# A nanobody against a mercuric transport protein

The target is the mercuric transport protein periplasmic component from Alphaproteobacteria.

Target sequence: MKSLLYATVSAIYLLAPGAVFAAEKTVRIEVTGLFCASCPYIAAKAITSVKSAKITDGFYDADRELAQFVVQFDDEVTTVQAIVQSPVEYGYPTTIVEQPPEKS

Starting nanobody, numbered sequentially rather than by an antibody scheme: QVQLVESGGGSVQAGGSLRLSCAASGNTASVWVMGWFRQAPGKEREGVAALNRITRDTYYADSVKGRFTVSLDNAKNTVYLQMNSLKPEDTALYYCAAAERFNADGVLRPESYDYWGQGTQVTVSA

Backbone model:
Amino acid sequence: MKSLLYATVSAIYLLAPGAVFAAEKTVRIEVTGLFCASCPYIAAKAITSVKSAKITDGFYDADRELAQFVVQFDDEVTTVQAIVQSPVEYGYPTTIVEQPPEKS
Amino acid sequence: QVQLVESGGGSVQAGGSLRLSCAASGNTASVWVMGWFRQAPGKEREGVAALNRITRDTYYADSVKGRFTVSLDNAKNTVYLQMNSLKPEDTALYYCAAAERFNADGVLRPESYDYWGQGTQVTVSA
């Protein structure tokens, strides 16, 4: 038994109204190889085709041919790995810049 | 260097419709979001509608939901604001704006936008 601190929490009343729809986690990914005008749209479509995934923040730097996307998702429905792999399947290298700390 | 030119403003009676256009030119490749703002005399500039050009998601102020629609013609780099069921309260100078960064929480805040058009007047008479 270990007892790492669960912080329990202080409290909060999370009335979870329809919590079934709430996306709970976010990850920031960097997608490169975006050398064409439609490339960032293709990458974004790949990401949002992953169940529950939504893009909530980001930028596209055309000179550096890269974009960063902040992706909100439900970790009971999908995984960070599925999100990261989605642009890779279109030939766009993708890495994690910042992910939720709860895993590992 | 992005230039934005609005058109389509005018005068209309309450209940009428207008369609605003905003043509973007210059270095538009990194523009992620385009938005419509308005400023009535004596009031602060407020967000009306916005479109994420990359994801195609749209955003609306509560006061215009169901009446206004933002849309994009990507081939022309032009965003539109279709305004239906216009009210006298919609009278304002309407601005187009563009930004290279997207943030969903700030998408209707003027501070999130880097480039601005000159505005086009919309006047709705009772």

All structures here are models, and every binding outcome is a prediction drawn from them, not a measurement.

## CDR3 at the target's D57

Trial 1 tested F102D, which is best thought of as a predicted downgrade to binding. The binder's F102 had rested against target T56 and D57 and made a backbone-to-backbone hydrogen bond with G58. With aspartate, the complex could not be modeled reliably. Losing the ring while placing a negative charge near D57 was a plausible cause.

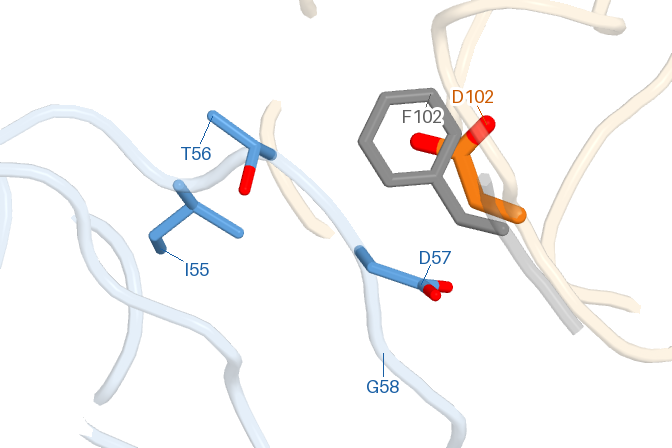
F102D near target I55, T56, D57 and G58, with the old side chain gray, the new one orange and target residues blue. Dashes in these pictures mark polar contacts in a single prediction; a bond that most other predictions lack is treated as absent in the text.

In trial 2, R101K was expected to leave the complex essentially unchanged. The arginine had formed a salt bridge with target D57 but also sat near the target's positively charged R28. Lysine only grazed G58 and F59, so an attraction and a repulsion may have disappeared together. The starting design remained the parent sequence.

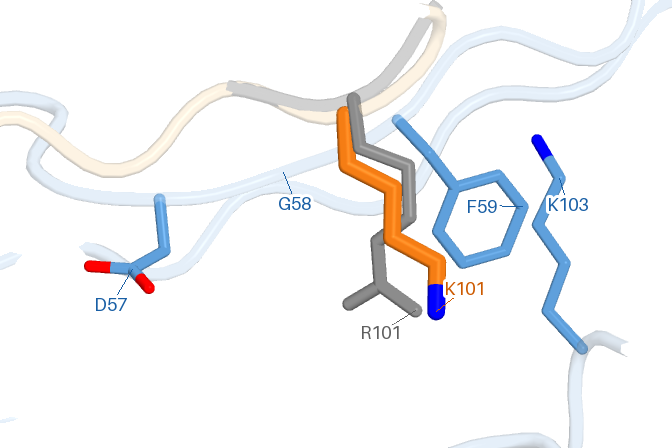
R101K with target D57, G58, F59 and K103.

## CDR2 at the target's P40 and I55

I54L, applied in trial 3, yielded a looser predicted binder and was dropped. The binder's I54 had packed against target P40, whereas the leucine variant had no dependable placement on the target. The two residues are equally large and similarly hydrophobic, which suggested that isoleucine's branching near the backbone mattered.

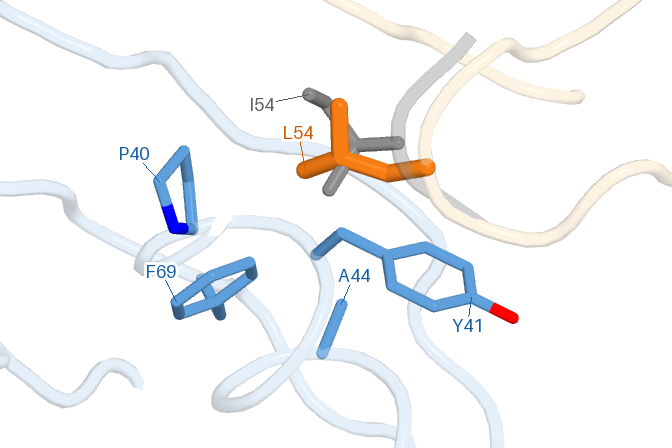
I54L with target P40, Y41, A44 and F69.

For T55L in trial 4, the predicted verdict was favorable. Both threonine and leucine at binder position 55 leaned on the target's own I55, a strand residue. Leucine probably suited that hydrophobic partner because it offered more nonpolar surface and no hydroxyl to bury. T55L entered the parent sequence.

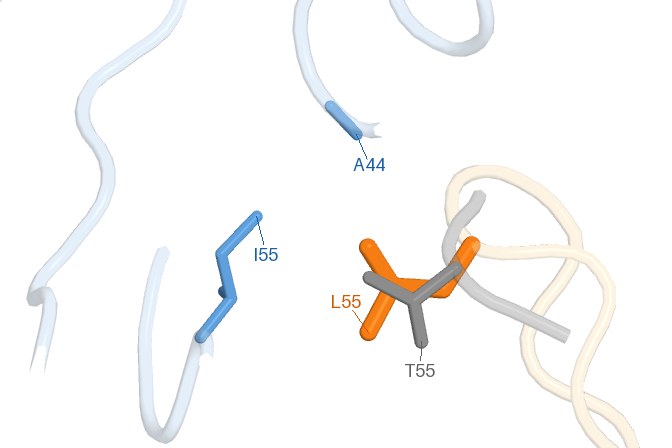
T55L with target A44 and I55.

## CDR1 along the target's G58 to A62

In trial 5, the binder with S30N roughly matched the parent sequence in predicted binding. Serine had hydrogen-bonded to the backbone of target Y60 and A62, while asparagine kept only the A62 bond. The second bond appeared dispensable, but the change brought no advantage and was not kept.

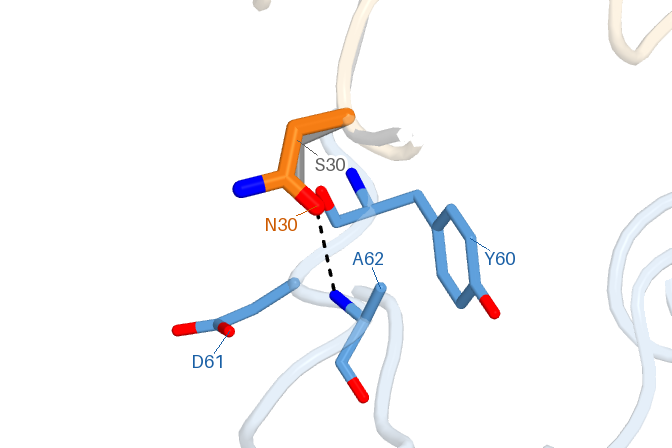
S30N with target Y60, D61 and A62.

Trial 6 introduced W32F, a large predicted upgrade to binding. The binder's tryptophan had spread across target I55, G58, F59, Y60 and F69, while phenylalanine covered only G58, F59 and F69. Since fewer contacts accompanied the gain, the smaller, wholly nonpolar ring may simply have fitted this aromatic patch more comfortably. W32F joined T55L in the parent sequence.

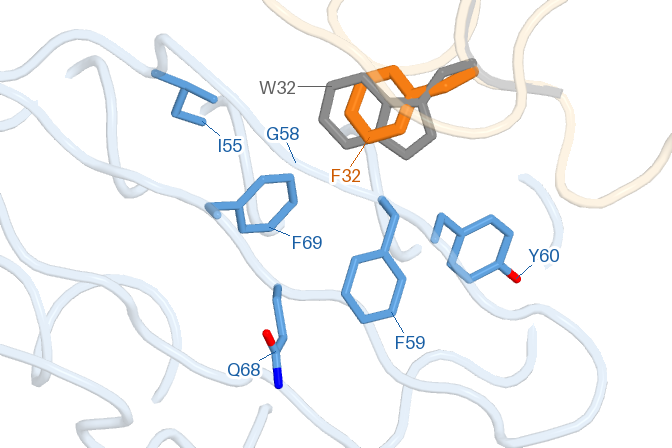
W32F with target I55, G58, F59, Y60, Q68 and F69.

## Across the three binding loops

N103S, tested in trial 7, was expected to leave the strength of the complex about the same. This CDR3 asparagine had hydrogen-bonded to target D57, and the shorter serine merely brushed T56 and D57. The bond seemed to contribute little, perhaps because water could satisfy the same groups. N103 stayed.

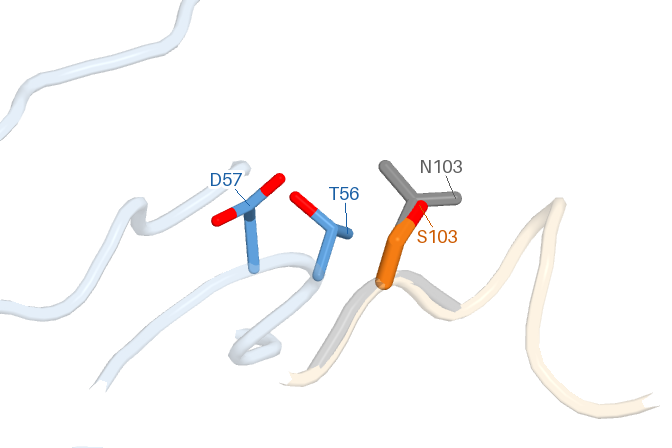
N103S with target T56 and D57.

Applying F32Y in trial 8 gave a much looser predicted binder. Tyrosine lay against the same target residues as phenylalanine: G58, F59 and F69. Elsewhere, the binder's I54 gained contact with target F69, and its L55 with target A44. These contacts did not explain the loss, though the hydroxyl may have been crowded or buried without a partner. F32 was retained.

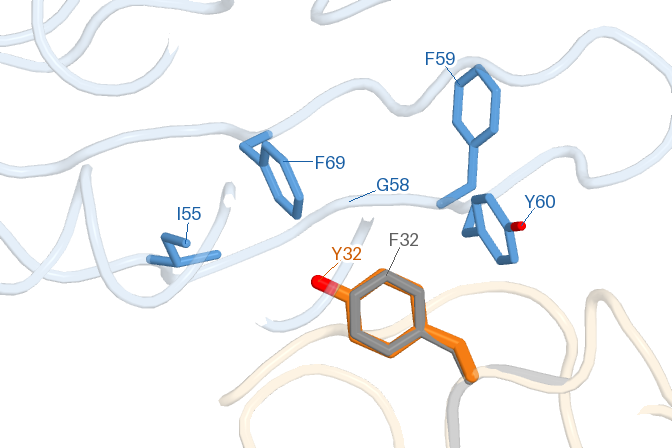
F32Y with target I55, G58, F59, Y60 and F69.

The predicted verdict on L55N in trial 9 was strongly unfavorable. The CDR2 leucine had packed against target I55, but asparagine gave up that contact and only skimmed the helix residues Y41 and A44. A polar amide was apparently a poor substitute at this hydrophobic spot, and the change was discarded.

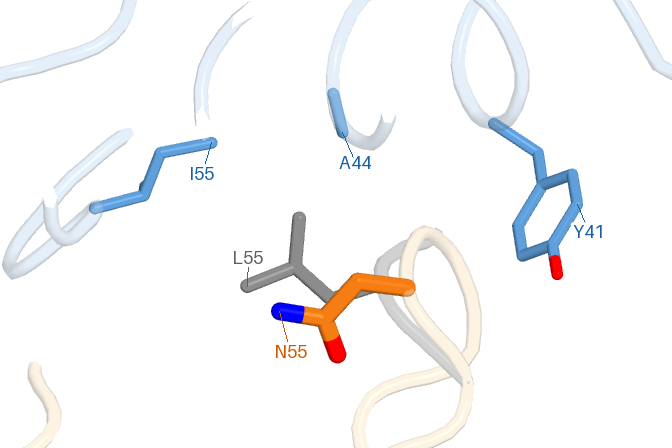
L55N with target Y41, A44 and I55.

In trial 10, the binder with D105R was predicted to perform about as well as the parent sequence. Neither residue at this CDR3 position made lasting contact with the target, which probably explained why even a charge reversal went unnoticed. D105 stayed.

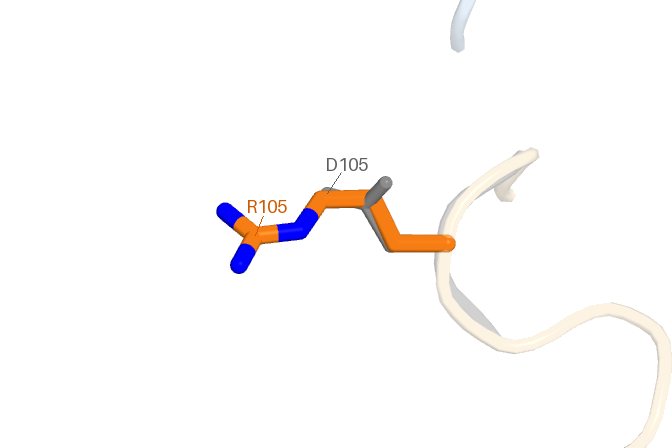
D105R, with no target residue close enough to be drawn.

Trial 11 tested L55Y, which amounted to a large predicted downgrade. Tyrosine preserved leucine's packing on target I55, added contact with A44 and hydrogen-bonded to the I55 backbone. The contacts alone therefore gave no reason for the decline. The long, rigid ring may have been awkward to accommodate between the target's strand and helix. Leucine remained in the parent sequence.

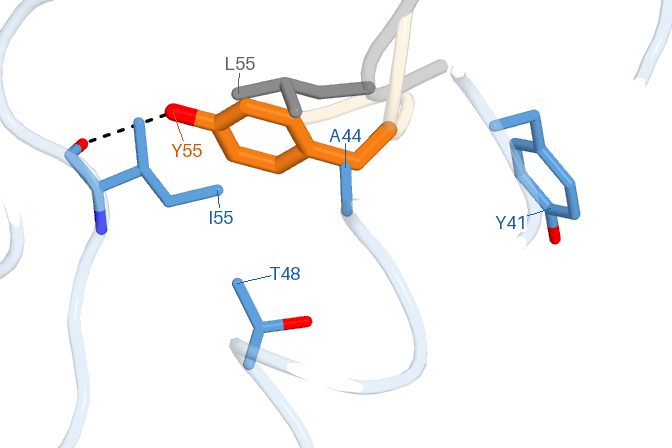
L55Y with target Y41, A44, T48 and I55.

## CDR3 along the target's I55 to Y60

In trial 12, E100L was expected to strengthen the complex. Glutamate and leucine alike made only glancing contact with target G58, F59 and Y60, so no new interaction accounted for the gain. Removing a charge near a largely nonpolar surface may have helped, as might a subtle effect on the loop's shape. E100L was carried forward with W32F and T55L.

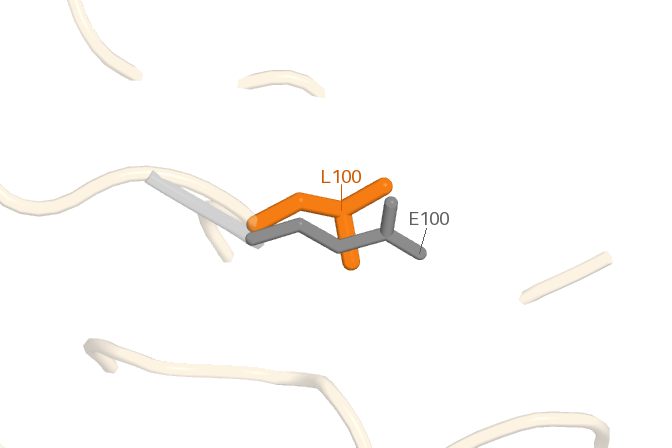
E100L, with no target residue close enough to be drawn.

R101F, applied in trial 13, yielded a binder predicted to be about equivalent to the parent sequence. It removed both the salt bridge to target D57 and the like-charge approach to R28. The new ring settled against target F59, and the binder's N103 gained packing on D57. The exchange appeared to be even, and R101 stayed.

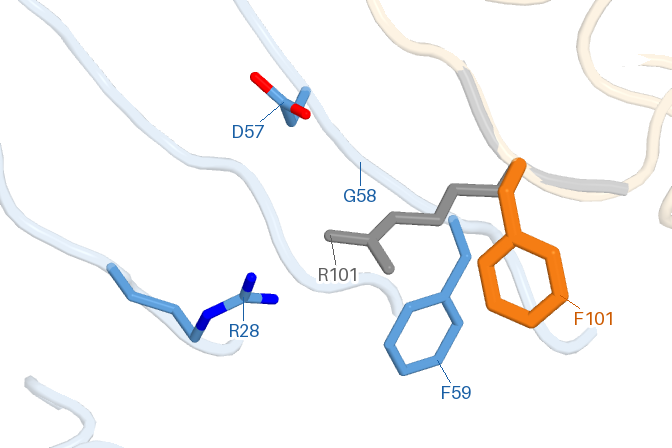
R101F with target R28, D57, G58 and F59.

For F102A in trial 14, the predicted verdict was strongly unfavorable. In this parent sequence, F102 lay across target I55, T56 and D57. Alanine kept the backbone hydrogen bond with G58 but lost all that packing, and the binder's N103 lost its hydrogen bond to D57. Backbone pairing alone seemed unable to make up for the missing ring, so the change was rejected.

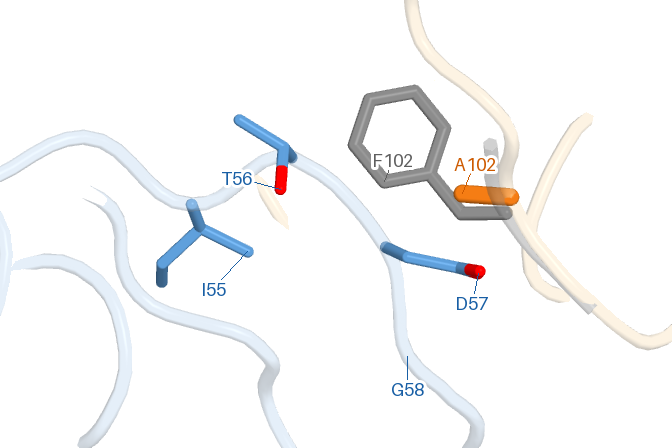
F102A with target I55, T56, D57 and G58.

In trial 15, the binder with R101Q was about level with the parent sequence in predicted binding and was not adopted. Glutamine had only faint contact with target G58 and F59, in place of arginine's opposing interactions with D57 and R28. Together with lysine and phenylalanine, it suggested that the salt bridge offered little net benefit.

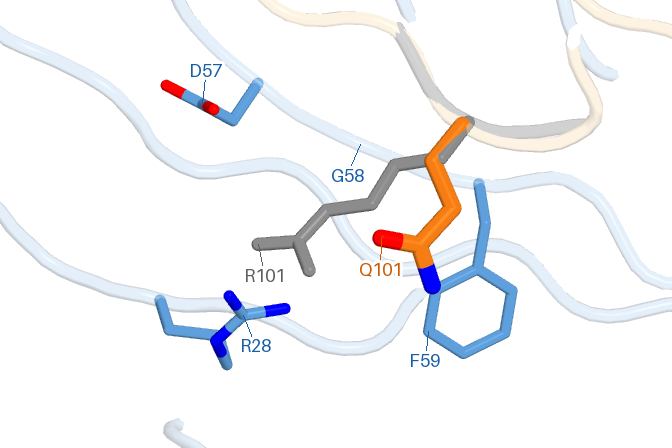
R101Q with target R28, D57, G58 and F59.

Trial 16 tested F102M, a predicted downgrade to binding. Methionine reproduced the packing on target I55, T56 and D57 and the backbone bond with G58, although the binder's N103 again lost its hydrogen bond to D57. That loss was unlikely to be the whole explanation, since N103S had been neutral. A flexible chain probably covered the strand less well than a flat ring, and F102 was kept.

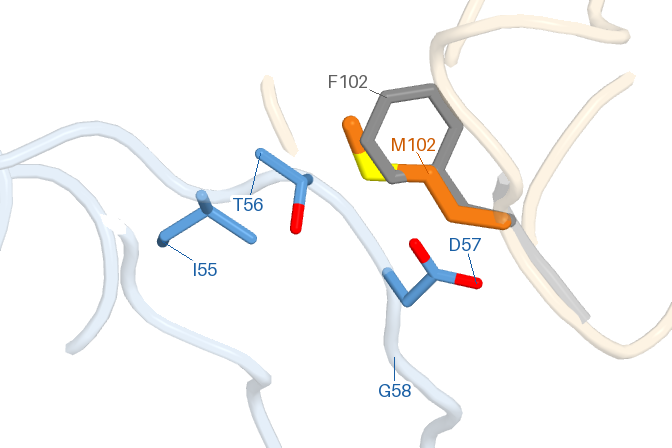
F102M with target I55, T56, D57 and G58.

## What the target wants from a binder

The best design carried W32F+T55L+E100L. It was predicted to bind far better than the starting nanobody, with a confidently modeled interface.

Final sequence: QVQLVESGGGSVQAGGSLRLSCAASGNTASVFVMGWFRQAPGKEREGVAALNRILRDTYYADSVKGRFTVSLDNAKNTVYLQMNSLKPEDTALYYCAAALRFNADGVLRPESYDYWGQGTQVTVSA

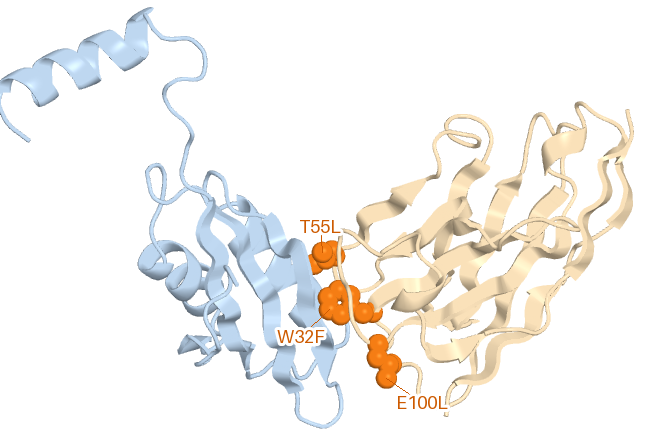
The whole final complex, with the target pale blue, the binder pale orange and the side chains changed from the start as orange spheres.

The predictions favored well-fitted nonpolar side chains at four binder positions. Position 32 preferred phenylalanine, against target G58, F59, Y60 and F69. Position 54 preferred isoleucine, against target P40 and Y60, and position 55 preferred leucine, against target I55. Position 102 preferred phenylalanine, across target I55, T56 and D57. At the periphery, leucine was favored over glutamate at binder position 100.

In the final model, the backbones of binder F102 and A104 paired with target G58 and T56, while binder R56 hydrogen-bonded to target S38 and packed against Y41. R56 and A104 were never varied, so their importance remained untested. Binder positions 30, 101, 103 and 105 tolerated the changes tried, even when a hydrogen bond or salt bridge was lost.

The predictions argued against tryptophan or tyrosine at binder position 32, leucine at 54, polar or bulky aromatic residues at 55, and small, acidic or flexible replacements at 102. Added contacts were an unreliable guide: on this target, the models appeared to reward the shape and nonpolar character of a side chain more than its reach.